# Designing a minibinder for a RinA family regulator

An arginine projects from a helix of the target, a RinA family phage transcriptional regulator from Methylomusa anaerophila, and meets both acidic and hydrophobic side chains of a 77-residue minibinder.

Target sequence: MAVCIKKHRLSKNTFKYVEQEIRQYKNNLKELSRLKNDIILETPEKQEGRSNSVGNSTASKAVKISMDRKIIELEKIQKAIEKTYHRLCHDKQSIMEEYWQSRYTTAGLAYKLGVDERTIRRWKQYIVYSVAAELNYL

Starting binder: PSNLSDEETQIMLAIMQANPDFKEMVDEIVAESSEEEIELKLDEFVGYLFFIMEENGMSITSEDGDFLFEQFKALVQ

Modelled complex:
């Protein structure tokens, strides 16, 4: 029996946080690339007589990236958004692309998609909760 | 005569059975909201229920959303 319904609504603060992360998706992708590139492009430090530093190997840089807490957090959020996006039907994908990424108004998007503004608001709620679930905030 | 389809009846029953706090949640929305905000907040609650019902394997249509909204609106009056 699958009666595992999550009864608690997101707090206003958590809802706004998740919505903000959706809005920042493209900026977060750029930040992720920058953080990884900073690690990859680090110049080897000169060490006390140990010129063949293992710390500069490709494997060592991969470990640094995998352990960077900011990279880990941003990748978790990125993956949650992408997993949600790929599960959505086309109309809901349009909300993620147009409303949050391109800043269409609710009225403009409703007109473009041929639906009521109520439908846009309901789909926004659904998407934010779906991302929150992927992040284990429910 | 009742206008509830089999699907509408199942949705209503599933929500009520799976959400023993359903009335409390609607009451909280009413208590926290001005009269001008209540319809908007009920619409947002329908969006939350879309998510909950899909997690339980029920497909929810736009017509189901309109049905749920009207039921909740009736509770406010």
């Amino acid at each position: 029996m699958a009666v595992c319904i999550k009864k608690h609504r997101l707090s206003k603060n958590t809802f706004k946080y998740v919505e903000q992360e959706i809005r920042q998706y493209k900026n977060n992708l750029k930040e992720l690339s920058r953080l990884k590139n900073d690690i990859i492009l680090e110049t080897p430090e000169k060490q006390e007589g140990r010129s063949n530093s293992v710390g500069n190997s490709t494997a060592s840089k991969a470990v640094k990236i995998s352990m960077d807490r900011k990279i880990i957090e941003l990748e978790k959020i990125q993956k949650a958004i992408e997993k949600t996006y790929h599960r959505l039907c086309h109309d809901k994908q349009s909300i993620m692309e147009e409303y949050w990424q391109s800043r269409y108004t609710t009225a403009g998007l409703a007109y473009k998609l041929g639906v009521d503004e109520r439908t846009i608001r309901r789909w926004k709620q659904y998407i934010v909760y779906s991302v929150a679930a992927e992040l284990n905030y429910l | 005569p009742s206008n509830l389809s089999d699907e509408e009846t199942q949705i209503m029953l599933a929500i009520m059975q799976a959400n023993p706090d359903f009335k409390e949640m609607v009451d909280e929305i009413v208590a926290e909201s001005s009269e001008e905000e209540i319809e908007l907040k009920l619409d947002e609650f329908v969006g939350y229920l879309f998510f909950i019902m899909e997690e339980n394997g029920m497909s929810i249509t736009s017509e189901d959303g309109d049905f749920l909204f009207e039921q909740f609106k009736a509770l406010v009056q």

That arginine, R122, forms salt bridges with binder D43 and D66. Further along, binder F51 lies against target Y126 and Y129, while binder Y48 reaches the target's N-terminal loop at H8 and R9.

All structures and binding effects here come from computation, not experiment. Each variant is made from the parent, the best design so far.

## Binder helix 3 and its surroundings

Does P20Y+G47N+E54D+D66S make the binder stick better?

Prediction: No, it makes binding far worse. The variant has no reliable pose. In the parent, binder D66 pairs with target R118 and R122, and binder G47 grazes the target helix. Lost charge and crowding are both plausible causes.

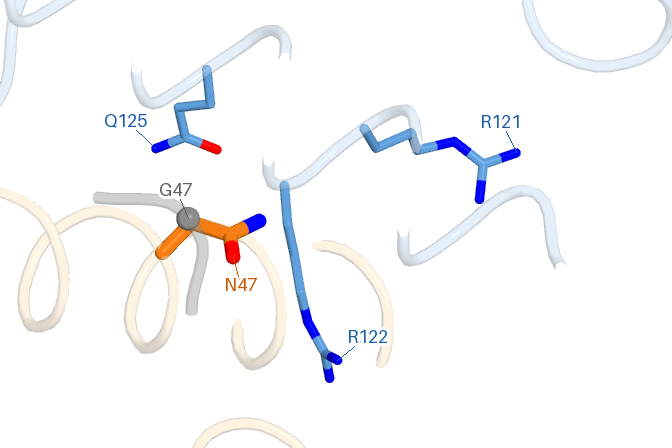
G47N near target R121, R122 and Q125, with the old side chain gray, the new one orange and target residues blue. Only one of the repeated predictions is pictured each time, with dashes for its possible hydrogen bonds; the text goes by what most predictions agree on, which may be fewer bonds.

Which binds more strongly, A18E+G47A+F51L or the parent?

Prediction: The parent, by far. Its F51 spans target Y126, Y129, S130, A133 and L138. Leucine may cover that surface poorly, and even a methyl group at binder position 47 may crowd the helices, but the variant cannot be placed with confidence.

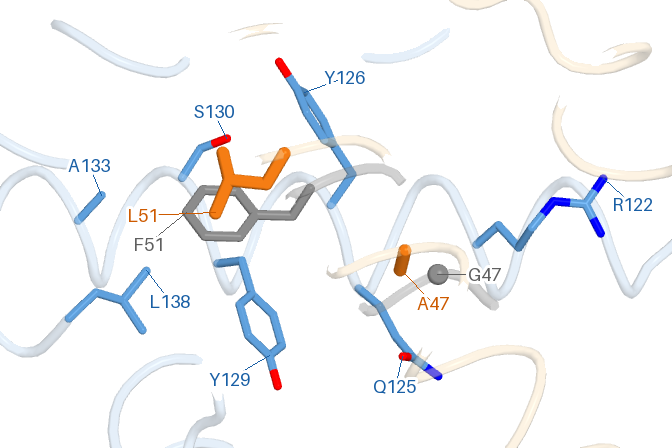
F51L and G47A beside target R122, Q125, Y126 and Y129.

What is the net effect of F45I+Y48R+I52A+E54M?

Prediction: A loss in binding, with no dependable pose. Binder F45 and Y48 both rest against target R9 in the parent. The substitutions remove these rings and introduce a positive charge near an already basic loop, which may repel it.

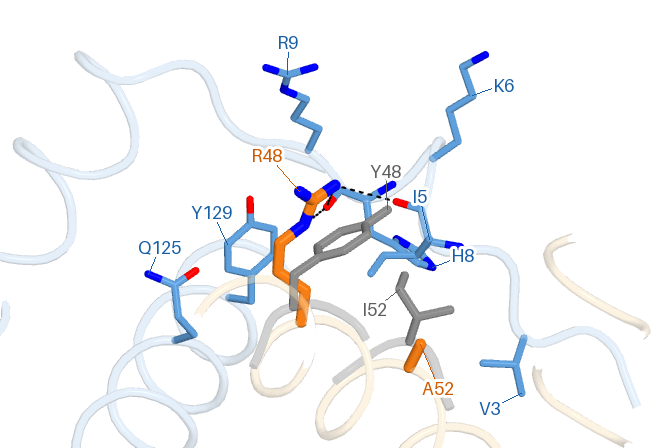
Y48R and I52A near target I5, H8, R9 and Y129.

Does N3S+E36D+Y48F improve the binder's hold?

Prediction: Yes, binding improves, and this becomes the parent. Binder F48 keeps tyrosine's contacts with target H8, R9 and Y129, suggesting that the ring suffices. Binder F22 and M25 now meet target I5, and binder E24 pairs with target K6. The other substituted positions make no lasting contact, though they may share the credit.

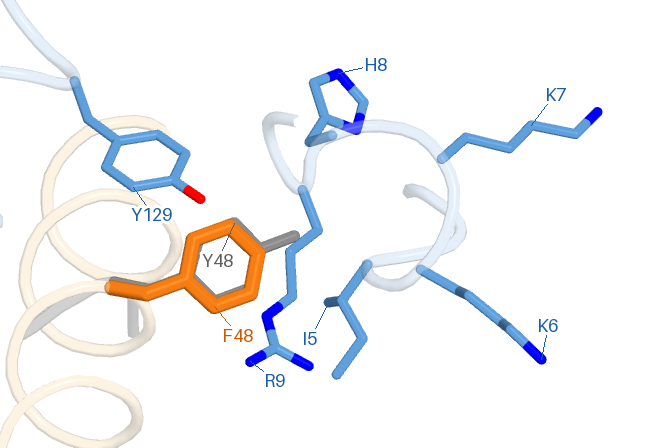
Y48F with target H8, R9 and Y129.

## The arginine patch and the N-terminal loop

How does M25S+V46Y+D66W rank against the parent?

Prediction: The parent binds much more strongly. Its M25 lies along target I5, K6 and R9, while its V46 and D66 engage target R122. Serine could lose the loop packing, and the large rings could crowd the arginines while removing their acidic partner. The variant's pose is uncertain.

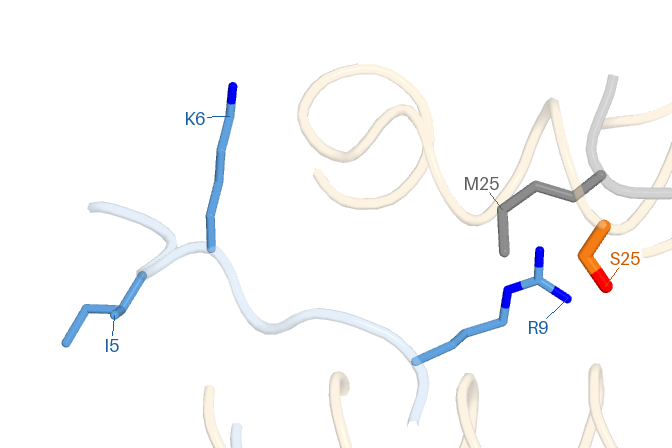
M25S beside target I5, K6 and R9.

What does I11E+V30L+S62N do to binding overall?

Prediction: It brings a large gain and is carried forward. Binder S62 only brushes target R122, whereas N62 lies against R118 and hydrogen bonds to T119 and R122. The pose shifts, and binder N19 and D21 bond to the backbone of target K7 and R9, respectively, as the I5 packing and K6 salt bridge disappear. The new hydrogen bonds may explain the gain, but binder E11 and L30 could contribute indirectly.

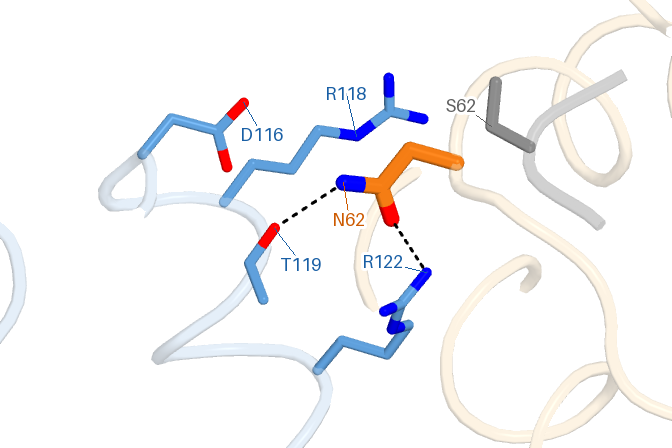
S62N near target R118, T119 and R122, with the old binder laid onto the new pose.

Does D21Q+F48T+I60Q+D66W tighten binding?

Prediction: No, it weakens binding greatly, and no trustworthy pose emerges. Threonine is probably too small to replace binder F48 against target H8, R9 and Y129. The binder also loses two acids, D21 beside target R9 and D66 paired with target R118.

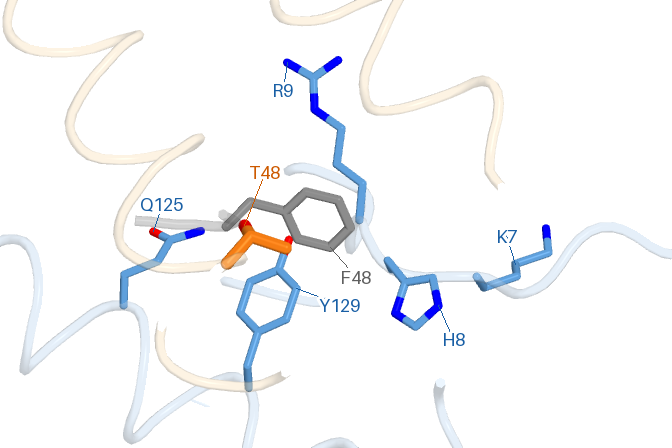
F48T among target H8, R9 and Y129.

Which holds the target better, F48Q+E54L+N62W+D66Q or the parent?

Prediction: The parent, by a wide margin. The variant gives up the F48 ring, the N62 amide that bonds to target T119 and R122, and the D66 charge. Any of these could matter, and the variant has no convincing pose to inspect.

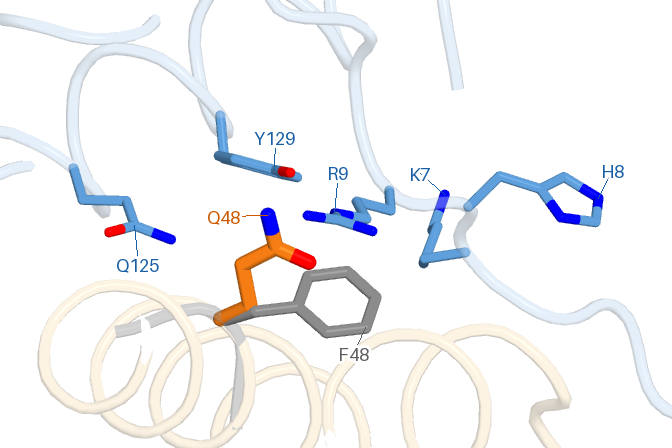
F48Q near target H8, R9 and Y129, with the variant laid onto the earlier design's pose.

What is the net result of A18V+E24S+E55K+I60L?

Prediction: Weaker binding. Binder S24 gains a hydrogen bond to target K6, but position 18 loses its backbone bond to that lysine, and binder K55 only skims target H8. In the shifted pose, binder M25 and E28 also engage K6, while N19 and D21 release the target backbone. The exchange appears unfavorable.

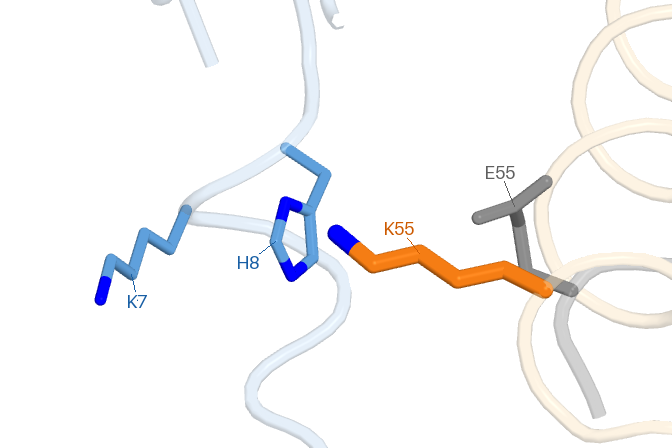
E55K beside target K7 and H8.

## Along the target helix

Does D21H+G47T+N62Q help the binder stick?

Prediction: No, binding is much worse. Binder H21 touches target H8 and R9 but lacks aspartate's backbone hydrogen bond, and binder Q62 bonds to target R122 without T119. Binder T47 adds contacts with target Q125 and Y126, yet binder F50 leaves R122. New contacts apparently need not repay those displaced.

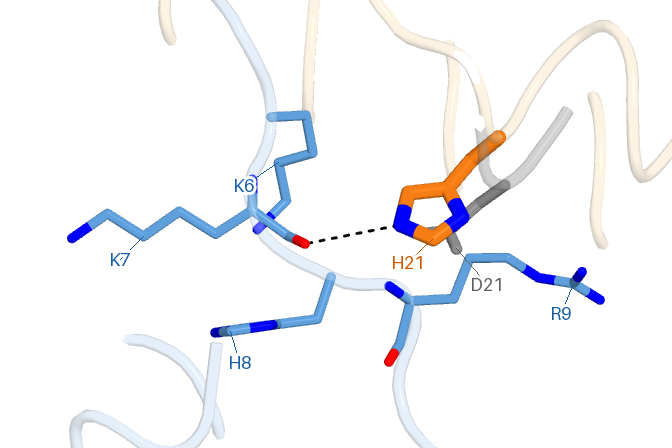
D21H with target K6, K7, H8 and R9.

Which is the stronger binder, N19G+G47N+F51M or the parent?

Prediction: The parent, by far. Binder M51 keeps target Y126 and Y129 but loses K7 and L138, suggesting that a flexible chain replaces the broad ring poorly. Binder N47 meets target Q125, while the hydrogen bonds from binder positions 19 and 62 to target K7 and T119 disappear.

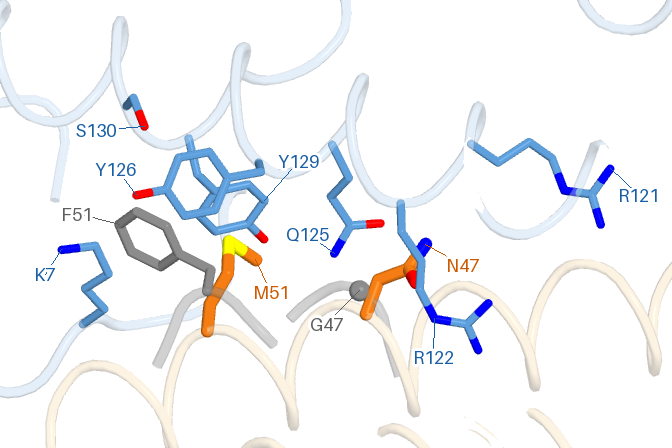
F51M and G47N near target K7, Q125, Y126 and Y129.

How does binding change with D36E+F48Y+N62E?

Prediction: It falls sharply. Binder Y48 retains the ring's packing and adds a bond to the target R9 backbone. However, the pose shifts, and binder E62 trades target R118, T119 and R122 for W123. Since the other two substitutions restore starting residues, E62 is a reasonable suspect, although it is not tested alone.

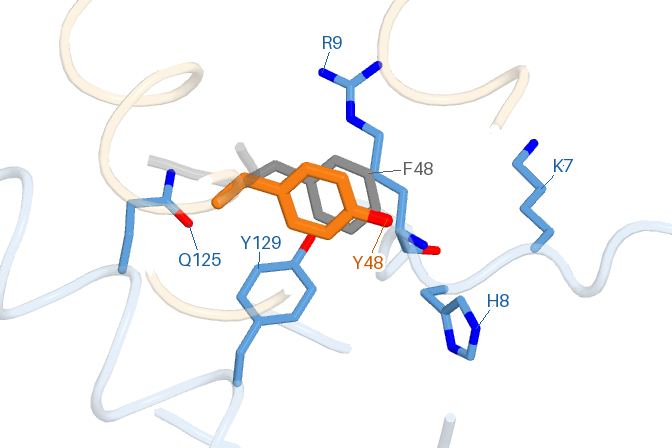
F48Y beside target H8, R9 and Y129.

Does A18Y+D43E+E55N strengthen binding?

Prediction: No, binding becomes far weaker. Binder D43 pairs with target R121, whereas the longer E43 pairs with R118 and R122. The pose moves, and binder positions 18, 19 and 21 lose their hydrogen bonds to the target loop. An acid's reach may matter alongside its charge, though the bulky Y18 could also be responsible.

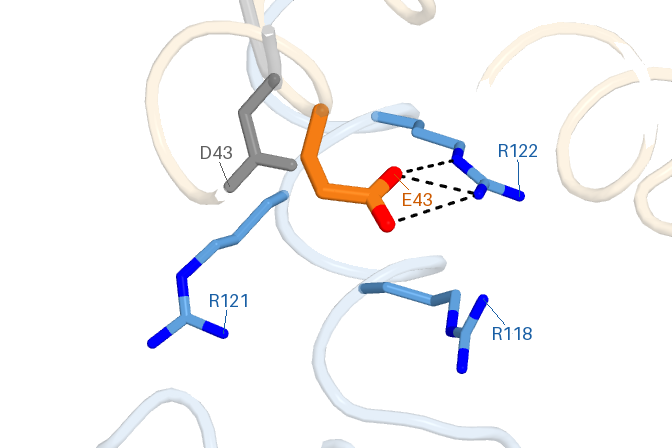
D43E among target R118, R121 and R122.

How does F50D+F51Q+N62M compare with the parent?

Prediction: The parent binds far more strongly. Binder F50 covers target R122, W123 and Y126, but D50 retains only Y126. Binder Q51 bonds to target S130 while leaving K7, Y126 and L138, and binder M62 swaps hydrogen bonds for packing. New polar contacts from binder E44 and E54 seem unable to offset these losses.

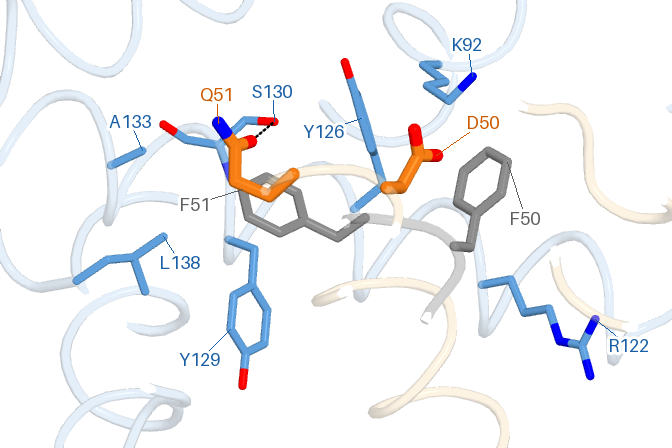
F51Q and F50D near target R122, Y126, Y129 and S130.

## Binder helix 2 and the wider interface

What is the overall effect of E8Q+P20E+N62S+F72Y?

Prediction: A gain in binding, making this the parent. Where binder P20 hardly reaches target K6, E20 rests on I5. Binder S62 preserves hydrogen bonds to target T119 and R122 and adds one from its backbone to R122, so asparagine appears dispensable in this pose. Binder Q8 and Y72 make no persistent target contact, and no single substitution can take the credit.

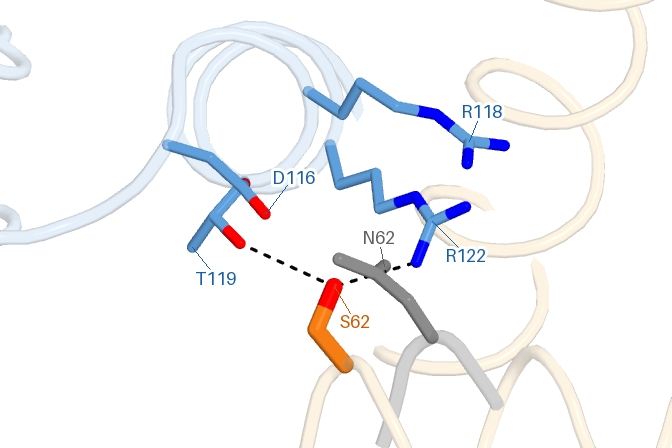
N62S with target R118, T119 and R122.

Does D21Q+L42Y+G47F give a firmer grip?

Prediction: No, a far weaker one, with no well-defined pose. In the parent, D21 bonds to the backbone of target H8 and R9, an arrangement that longer, neutral glutamine may not reproduce. Binder L42 and G47 lightly touch the target helix, and a ring replacing glycine could force the helices apart.

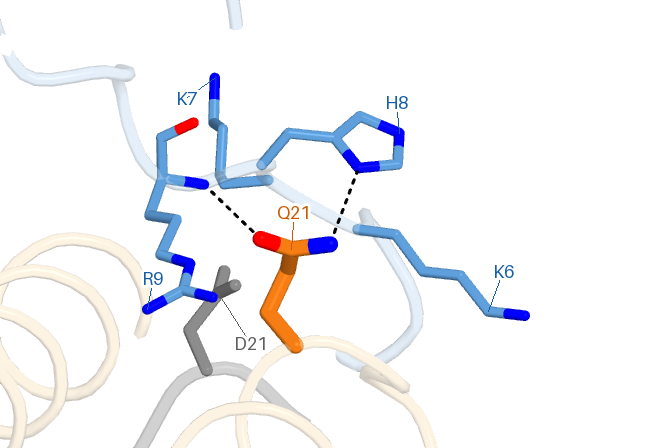
D21Q beside target K6, K7, H8 and R9.

Which binds more tightly, N19L+E20L+F51N or the parent?

Prediction: The parent, by a large margin. Small, polar asparagine probably cannot match binder F51 across target Y126, Y129, A133 and L138, and the leucines remove polar groups beside the basic loop. The variant's placement is too uncertain to confirm either explanation.

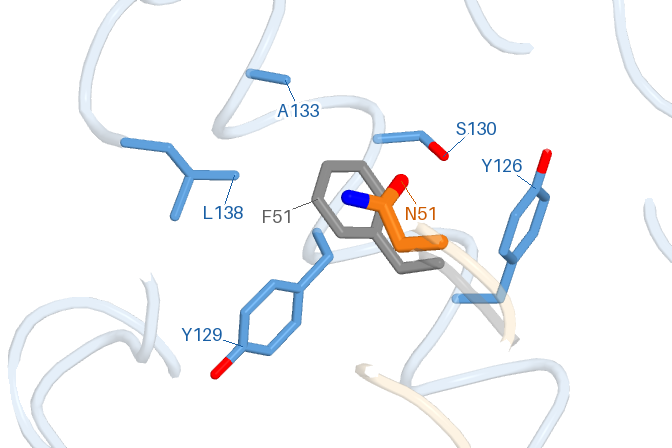
F51N with target Y126, Y129, S130, A133 and L138.

## The whole interface

The best design is the E8Q+P20E+N62S+F72Y variant, predicted to bind far better than the start. With position 62 back to serine, its accumulated substitutions are N3S+E8Q+I11E+P20E+V30L+E36D+Y48F+F72Y.

Final binder: PSSLSDEQTQEMLAIMQANEDFKEMVDEILAESSEDEIELKLDEFVGFLFFIMEENGMSITSEDGDFLFEQYKALVQ

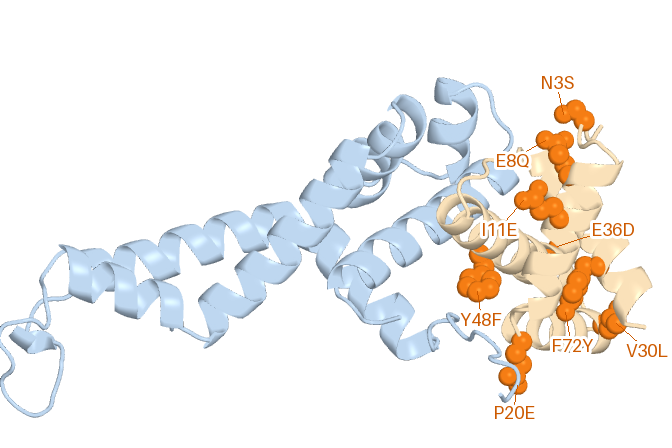
The final complex, with the target pale blue, the binder pale orange and side chains that differ from the start as orange spheres.

The predictions favor an aromatic center on binder helix 3: F48 against target H8, R9 and Y129, F50 against R122, W123 and Y126, and F51 across Y126, Y129, A133 and L138. Beside these rings they favor glycine at position 47, probably because it lets the helices approach closely.

Around that center, they favor acids at binder positions 39, 43 and 66 for the target helix's arginines, and a small, neutral hydrogen-bonding residue, serine or asparagine, at 62. At the target loop, binder D21 bonds to the backbone, while binder E24 and E28 pair with target K7 and R9.

Because substitutions always come in groups, each preference is an inference. On that basis, the predictions argue against replacing the binder's central rings with nonaromatic side chains, enlarging G47, putting long or bulky residues at 62, or removing the acids at 21 and 66.